# Designing an antibody against the ferric uptake regulation protein

An arginine on a helix, surrounded by aromatic residues, marks this site on the bacterial ferric uptake regulation protein. All structures and binding changes here come from computation, not experiment.

Target: MLNENSYEEIIDELRKIVKQKGLKYTEQREIVLSILLHAKEHLTAEEIYNQIKKDYPTSNVGIATVYRALSFLEEVDLITSITFGTEGKKYESNSKSHHDHLICTQCARIIEFIDEEIEKRQEKIAKNNKFKITSHTMQLYGVCENCQK

Starting antibody Fv: VH: DVQLQESGPSLVKPSQTLSLTCSVTGDLDILDDWSWIRKFPGNRLEYMGFVLSGGITIYNPSLKSRISITRDTSKNQYYLDLNSVTTEDTATYYCANDELDYWGQGTLVTVSA VL: DIVLTQSPATLSVTPGNSVSLSCRASQSVGRNLHWYQQKSHESPRLLIKYGSELESGIPSRFSGSGSGTDFTLSINSVETEDFGMYFCQQDENLPSTFGGGTKLEIK

This is the structural model for those sequences.
């Protein structure tokens, strides 16, 4: 579960990355990351923008800024995205416990799962190839029970 | 400091594809989110679209069926392709970074039979 | 698309006098409104971002105000190098759009 200590550690990581890259730190990137750190589900760029207008009504964050912030945050591996259908991308923070996704291509329902046997197989494959896994994502696209009816 | 330079043909025939290159040089610590903007005769500016560092593109809907913006990060080059041009596409074309504080010098493209 | 309407279309001024340029948005853009200068044969130059934030290197005689739908660029004591075109731009909503411009010319 995200708490204030975990939140501050992740924000400090963002600040460190921005400093290391010689970039101007902006409140806009922190705001976008904050929305995703507190979200319980994957959000689209438009959903993030709408939540920013609720939670940060005095901010200067427009929808174009949300897209730019998401691109940066994904590049530096603080968030990840899931692509589906015609709706484009949904985003979540990398601070959550590892999980994989079943994605309905018809209704965009996302089911999070972890399967220990799959995780063990992935580690075995990496070991057999003398490879150290630093991260992975597994996204399985299909049709959920409701959309099969 | 960052320098941007547009290049490509100055004359294109109707129905052809307009293809331009933006070359970026200098201090490359700036992120690779880059935009194309054009200025029509009569001083009207149009934001055409941009490409994000992850390769995602966002296009002006008025151009979506005709426009392609791509990048080659190994060359620090950004490309604009505009298909099926008409004389109404005659404009000065600029590349710029995402914050629009660095602009190329612009290249005039005339579409004429 | 959000339409930005700039007025006046042309503004003639004697150097030393002060002017104000208007930009009105067809719907609220919050503070996501930026001002650019373009002199003859030059590329646009960012002056003011987010309605009122002066860009680094821009003379303090330039200032911006407003939020929502009504924005103003002010130039106190216009200098001869200030003549040219001025554009506003919003990036609150996609697609980003520009105003039609105001030409600042010598009287």
């Amino acid at each position: 579960m995200l708490n204030e200590n975990s939140y501050e550690e992740i924000i400090d990581e963002l600040r460190k990355i921005v400093k290391q890259k010689g970039l101007k730190y902006t409140e806009q990137r922190e705001i976008v990351l904050s929305i995703l750190l507190h979200a319980k589900e994957h959000l689209t760029a438009e959903e993030i923008y709408n939540q920013i207008k609720k939670d940060y009504p005095t901010s200067n964050v427009g929808i174009a800024t949300v897209y730019r912030a998401l691109s940066f945050l994904e590049e530096v591996d603080l968030i990840t995205s899931i692509t589906f259908g015609t709706e484009g991308k949904k985003y979540e923070s990398n601070s959550k416990s590892h999980h994989d996704h079943l994605i309905c291509t018809q209704c965009a329902r996302i089911i999070e799962f972890i399967d220990e046997e799959i995780e063990k197989r992935q580690e075995k494959i990496a070991k057999n190839n003398k490879f150290k896994i630093t991260s992975h994502t597994m996204q399985l696209y299909g049709v959920c029970e409701n959309c099969q009816k | 400091d960052v320098q941007l330079q547009e290049s490509g043909p100055s004359l294109v025939k109707p129905s052809q594809t307009l293809s331009l290159t933006c070359s970026v040089t200098g201090d490359l610590d700036i992120l690779d989110d880059w935009s194309w903007i054009r200025k029509f005769p009569g001083n009207r500016l149009e934001y055409m679209g941009f490409v994000l560092s992850g390769g995602i593109t966002i296009y002006n809907p008025s151009l979506k069926s005709r426009i392609s913006i791509t990048r080659d990060t190994s060359k620090n080059q950004y490309y604009l392709d505009l298909n099926s041009v008409t004389t109404e596409d005659t404009a000065t074309y600029y590349c710029a970074n995402d914050e629009l504080d660095y602009w190329g010098q612009g290249t005039l493209v005339t579409v004429s039979a | 698309d959000i339409v930005l309407t700039q007025s006046p279309a042309t503004l003639s001024v004697t150097p030393g006098n002060s002017v104000s340029l208007s930009c009105r948005a067809s719907q609220s853009v919050g503070r996501n409104l930026h001002w650019y200068q373009q002199k003859s044969h030059e590329s646009p130059r960012l002056l003011i971002k987010y309605g009122s934030e002066l860009e680094s290197g821009i003379p303090s005689r330039f200032s911006g105000s407003g939020s929502g739908t009504d924005f103003t660029l002010s130039i106190n004591s216009v200098e001869t190098e200030d003549f040219g075109m001025y554009f506003c731009q919003q990036d609150e909503n996609l697609p980003s759009t520009f105003g039609g411009g105001t030409k600042l010319e010598i009287k």

H: and L: mark the binder's heavy and light chains, each numbered sequentially; unprefixed residues are the target's. Each trial modifies the template, the best design so far.

## Trial 1: H:D29G/L31M/S53E and L:Y50A

Problem: H:D29 grazes L23, H:L31 packs against F72, H:S53 hydrogen-bonds to S71 and E75, and L:Y50 contacts Q28 and N60. Is this variant predicted to bind more strongly?

Solution: No, more weakly, with no reliable pose. Glutamate may repel E75, though any of the changes could be responsible.

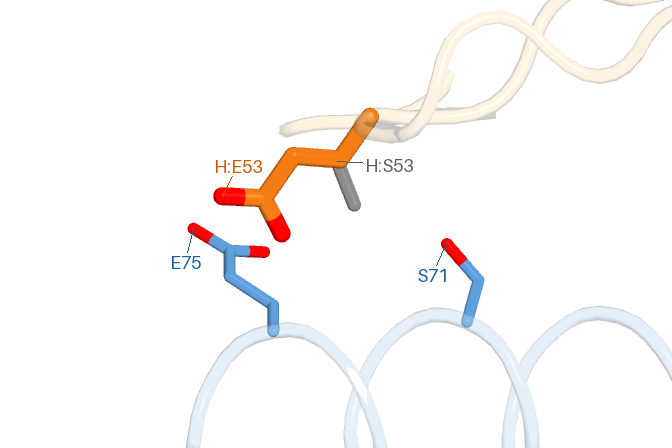
H:S53E overlaid on the template's pose near S71 and E75, with the old side chain gray, the new orange and the target blue. Only one of the repeated predictions is pictured each time, with dashes for its possible hydrogen bonds; the text follows the consensus of the predictions, so the two can differ.

## Trial 2: H:L31Y/D33S

Problem: In CDR-H1, H:L31 rests on F72, while H:D33 brushes R68 and S71. Is predicted binding unchanged?

Solution: No, it rises, making this the template. H:S33 packs against R68 and H:F50 against A64, while H:Y31 has no steady contact. Serine may let the surfaces settle closer, but neither change is tested alone.

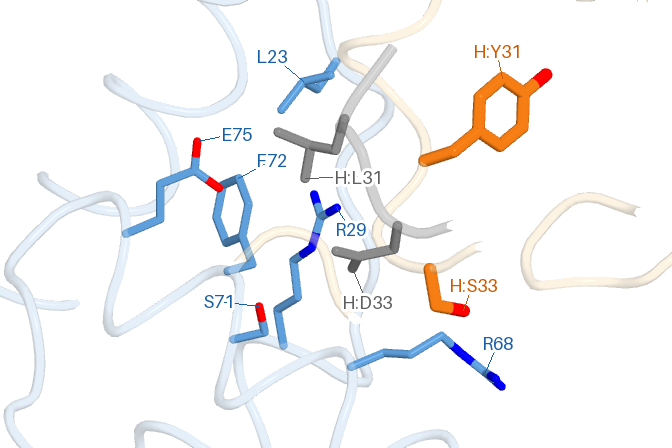
H:L31Y/D33S with R68, S71 and F72.

## Trial 3: H:I56L/I58L

Problem: In CDR-H2, H:I56 lies against K89 and H:I58 against Y67. Do leucines make a better predicted binder?

Solution: No, a worse one, with uncertain placement. Leucine is similarly hydrophobic but branches farther out, so shape may matter.

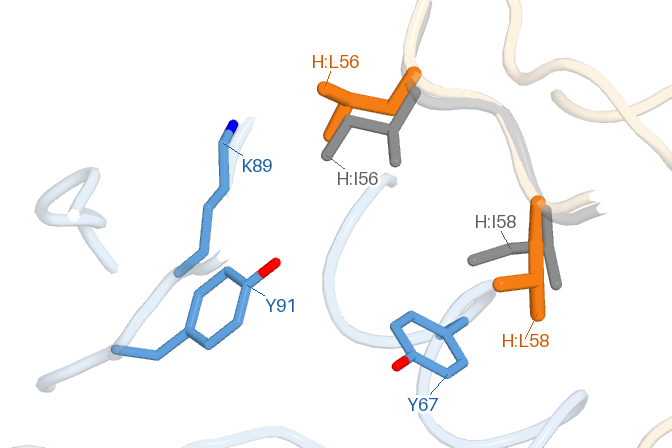
H:I56L/I58L overlaid on the template's pose near Y67 and K89.

## Trial 4: L:E92D

Problem: In CDR-L3, L:E92 contacts Y49, forms a salt bridge with K53 and bonds backbone to backbone with I63. Does aspartate strengthen predicted binding?

Solution: No, it weakens it greatly, leaving no dependable pose. In this template, the shorter acid may be unable to satisfy all three partners.

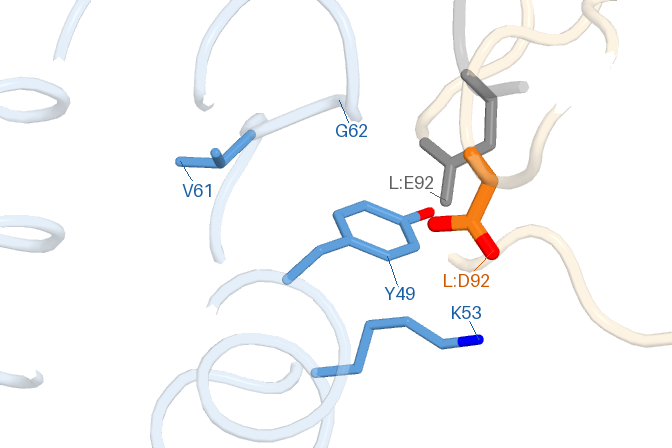
L:E92D with Y49 and K53.

## Trial 5: H:S33D/L52I and L:D91S/E92D

Problem: H:S33, H:L52 and L:D91 all meet R68, the last through a salt bridge. H:L52 also touches Y67 and S71, and L:E92 holds Y49, K53 and I63. Does predicted binding stay level?

Solution: No, it falls sharply, and the pose is unresolved. L:E92D does that alone, so the other changes cannot be judged.

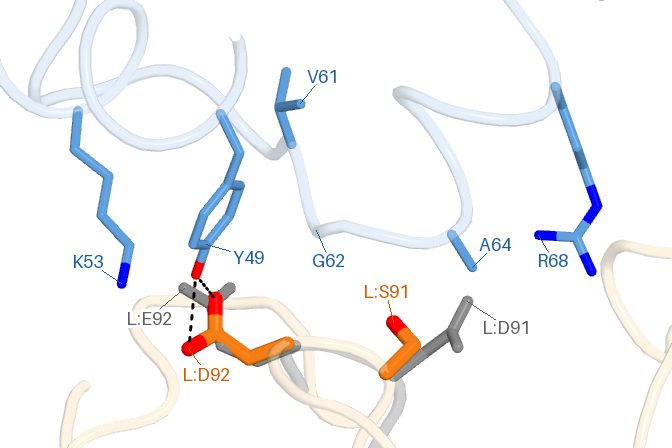
L:D91S/E92D with Y49, K53 and R68.

## Trial 6: L:N32Y

Problem: In CDR-L1, L:N32 hydrogen-bonds to the backbone of N60. Does tyrosine make a better predicted binder?

Solution: No, a far worse one, without a credible pose. The ring may lack room among this template's side chains.

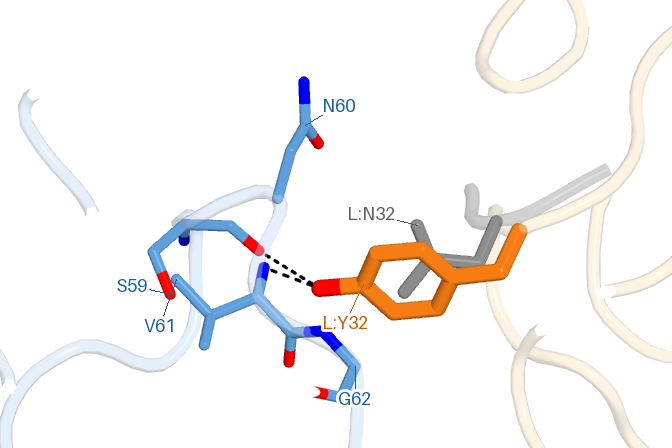
L:N32Y with S59, N60 and V61.

## Trial 7: H:I56Q

Problem: H:I56 packs against K89, on a target strand. Is the glutamine variant predicted to bind more strongly?

Solution: Yes, much more strongly, and it becomes the template. H:Q56 only skims Y67, K89 and Y91, but the H:G54 backbone gains a hydrogen bond to E75. A flexible, polar residue may suit the lysine's surroundings and let CDR-H2 settle.

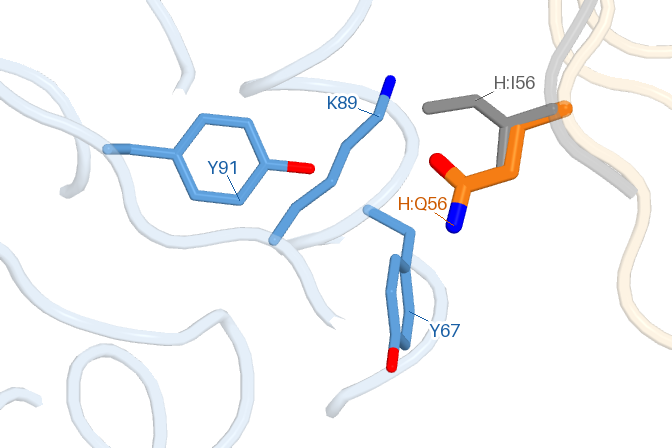
H:I56Q with Y67, K89 and Y91.

## Trial 8: H:Y31N/D98E and L:N32D/Y50G

Problem: H:Y31 now hydrogen-bonds to K21 and packs against L23, F72, E75 and V76. H:D98 meets R68, L:N32 grazes N60 through G62, and L:Y50 contacts Q28 and N60. Is predicted binding unchanged?

Solution: No, it drops steeply, with no trustworthy pose. Removing two aromatic rings plausibly costs packing, though the added or lengthened acids may contribute.

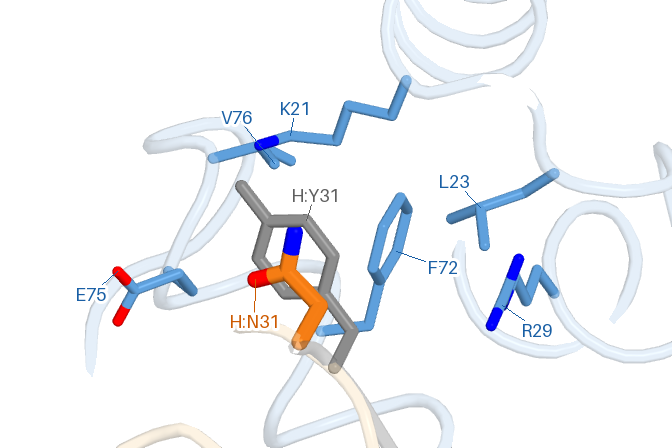
H:Y31N with K21, L23 and F72.

## Trial 9: H:I58W and L:N93W

Problem: H:I58 rests on Y67, and L:N93 brushes Y49 and I63. Do tryptophans make a better predicted binder?

Solution: No, a much worse one, with uncertain placement. Either large ring could crowd the interface.

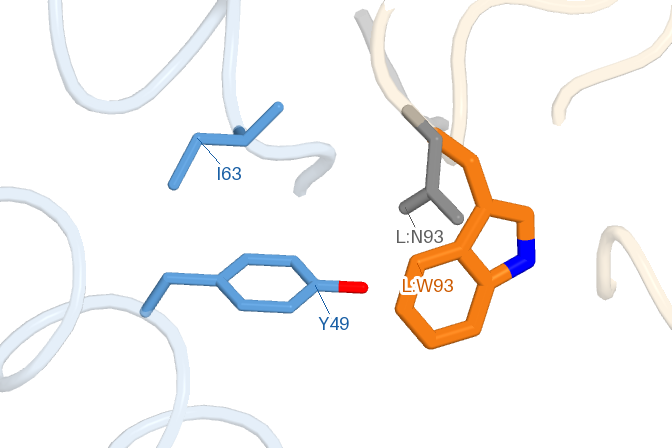
L:N93W with Y49 and I63.

## Trial 10: H:F50L/D98E and L:D91Y/L94D

Problem: H:F50 packs against A64, H:D98 against R68, and L:L94 against I63, A64 and Y67. L:D91 skims G62 through A64, and R68. Is this variant predicted to bind more strongly?

Solution: No, far more weakly, without a reliable pose. Putting aspartate on a hydrophobic patch is one likely cost among several.

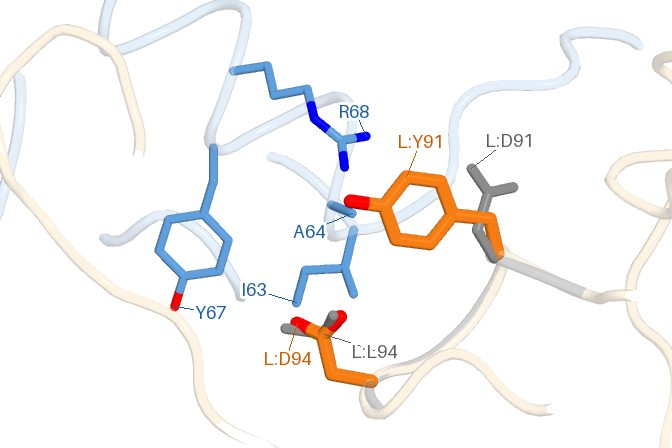
L:D91Y/L94D overlaid on the template's pose near I63, A64, Y67 and R68.

## Trial 11: H:D98G and L:R31H/N32Y/D91S

Problem: H:D98, in CDR-H3, lies against R68. L:R31 and L:N32 brush the N60 loop, and L:D91 lightly touches G62 through A64, and R68. Does predicted binding stay level?

Solution: No, it rises, giving a new template. L:H31 hydrogen-bonds to S59 and N60, while L:Y32 packs along N60 through G62 and bonds to the S59 and V61 backbones. L:S91 makes little contact. R68 engages the H:G98 backbone and forms a salt bridge with H:E99. H:D29 also pairs with R29 and L:E53 with N60, while the L:E92 bond to I63 and H:Y31 contact with V76 disappear.

L:N32Y alone lowered predicted binding, so context matters: smaller neighbours may now make room, though the template has also gained H:Q56.

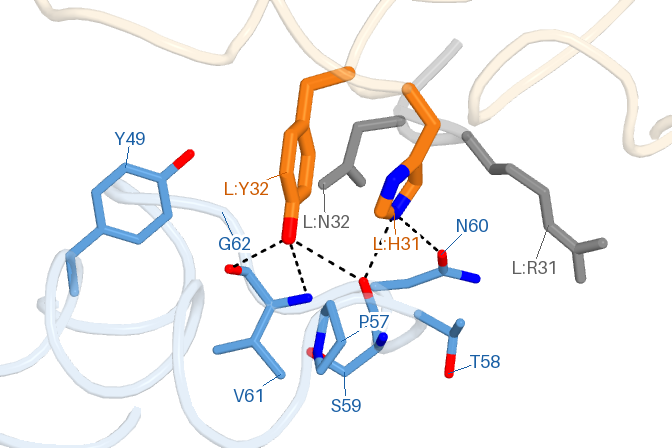
L:R31H/N32Y with S59, N60, V61 and G62.

## Trial 12: L:Y50W

Problem: In CDR-L2, L:Y50 packs against N60. Does tryptophan make a better predicted binder?

Solution: No, it is about the same, so the template stays. L:W50 also covers N60, while L:Y32 trades S59 and N60 contacts for Y49. Either ring seems adequate.

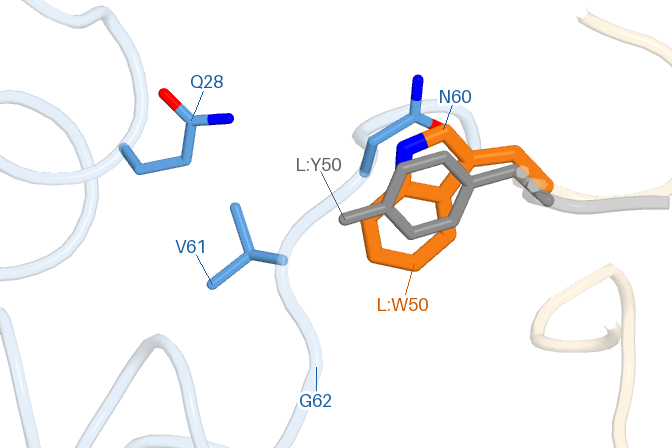
L:Y50W with Q28 and N60.

## Trial 13: H:W34Y and L:E92D

Problem: H:W34 has no steady target contact, while L:E92 engages Y49 and K53. Is this variant predicted to bind more strongly?

Solution: Yes, and it becomes the template. L:D92 keeps both partners, L:Y32 gains packing against Y49, and H:Y34 stays off the target. With the I63 bond already gone, the shorter acid may now fit, unlike in trial 4. An indirect effect of H:Y34 is also possible.

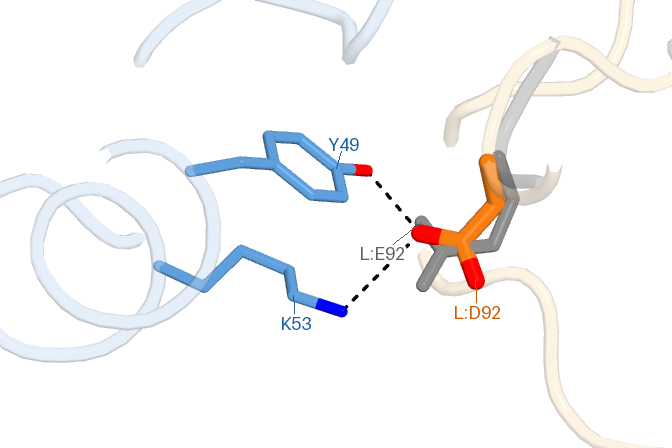
L:E92D with Y49 and K53.

## Trial 14: L:V29I/N93A

Problem: L:V29 makes no steady contact, and L:N93 grazes I63. Is predicted binding unchanged?

Solution: Yes, essentially, so the template stays. L:I29 remains off the target and L:A93 still grazes I63. Contacts shift elsewhere without evident net benefit.

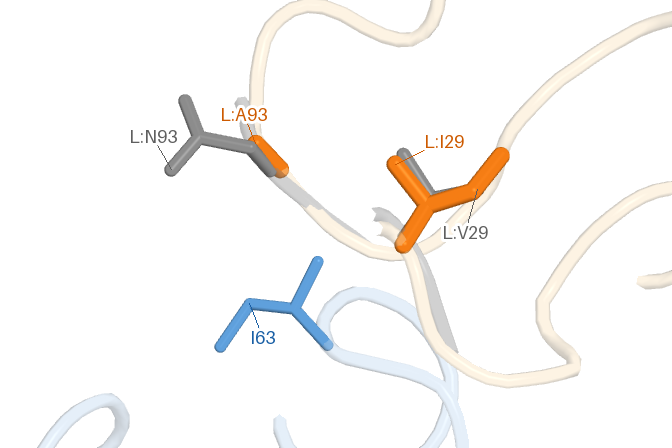
L:V29I/N93A with I63.

## The resulting design

The overall best comes from trial 13 and carries H:L31Y/D33S/W34Y/I56Q/D98G and L:R31H/N32Y/D91S/E92D. It has a confidently modelled interface and far better predicted binding than the start.

Final sequence: VH: DVQLQESGPSLVKPSQTLSLTCSVTGDLDIYDSYSWIRKFPGNRLEYMGFVLSGGQTIYNPSLKSRISITRDTSKNQYYLDLNSVTTEDTATYYCANGELDYWGQGTLVTVSA VL: DIVLTQSPATLSVTPGNSVSLSCRASQSVGHYLHWYQQKSHESPRLLIKYGSELESGIPSRFSGSGSGTDFTLSINSVETEDFGMYFCQQSDNLPSTFGGGTKLEIK

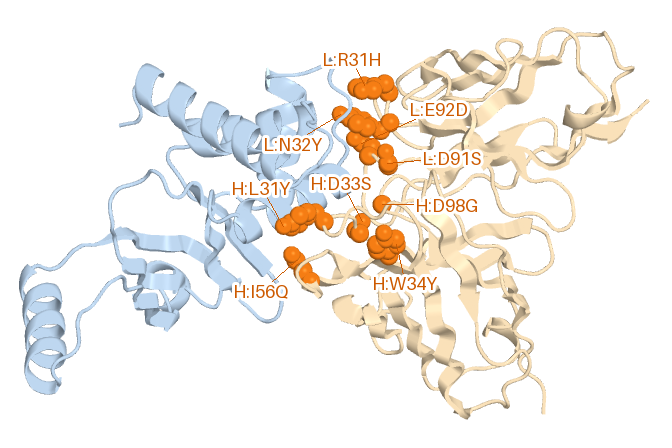
The final complex, with the target pale blue, the binder pale orange and changed side chains as orange spheres.

## What this target wants

The predictions favor surrounding R68 with small residues at H:33 and H:98 and an acid at H:99. The I63, A64 and Y67 patch takes hydrophobic side chains at H:50, H:52, H:58 and L:94. H:Y31 covers K21, L23 and F72, while H:S53 and the H:G54 backbone hydrogen-bond to S71 and E75. Beside K89, glutamine at H:56 has the clearest individual support.

The N60 loop suits hydrogen-bonding rings at L:31 and L:32 and an aromatic at L:50, while Y49 and K53 suit an acid at L:92.

The predictions caution against acids at H:53 or L:94, tryptophan at H:58 or L:93, and stripping away the contacting aromatics, although these changes are tested only in groups. L:Y32 and L:D92 are favored only in combination with other changes, so neither should be transplanted alone.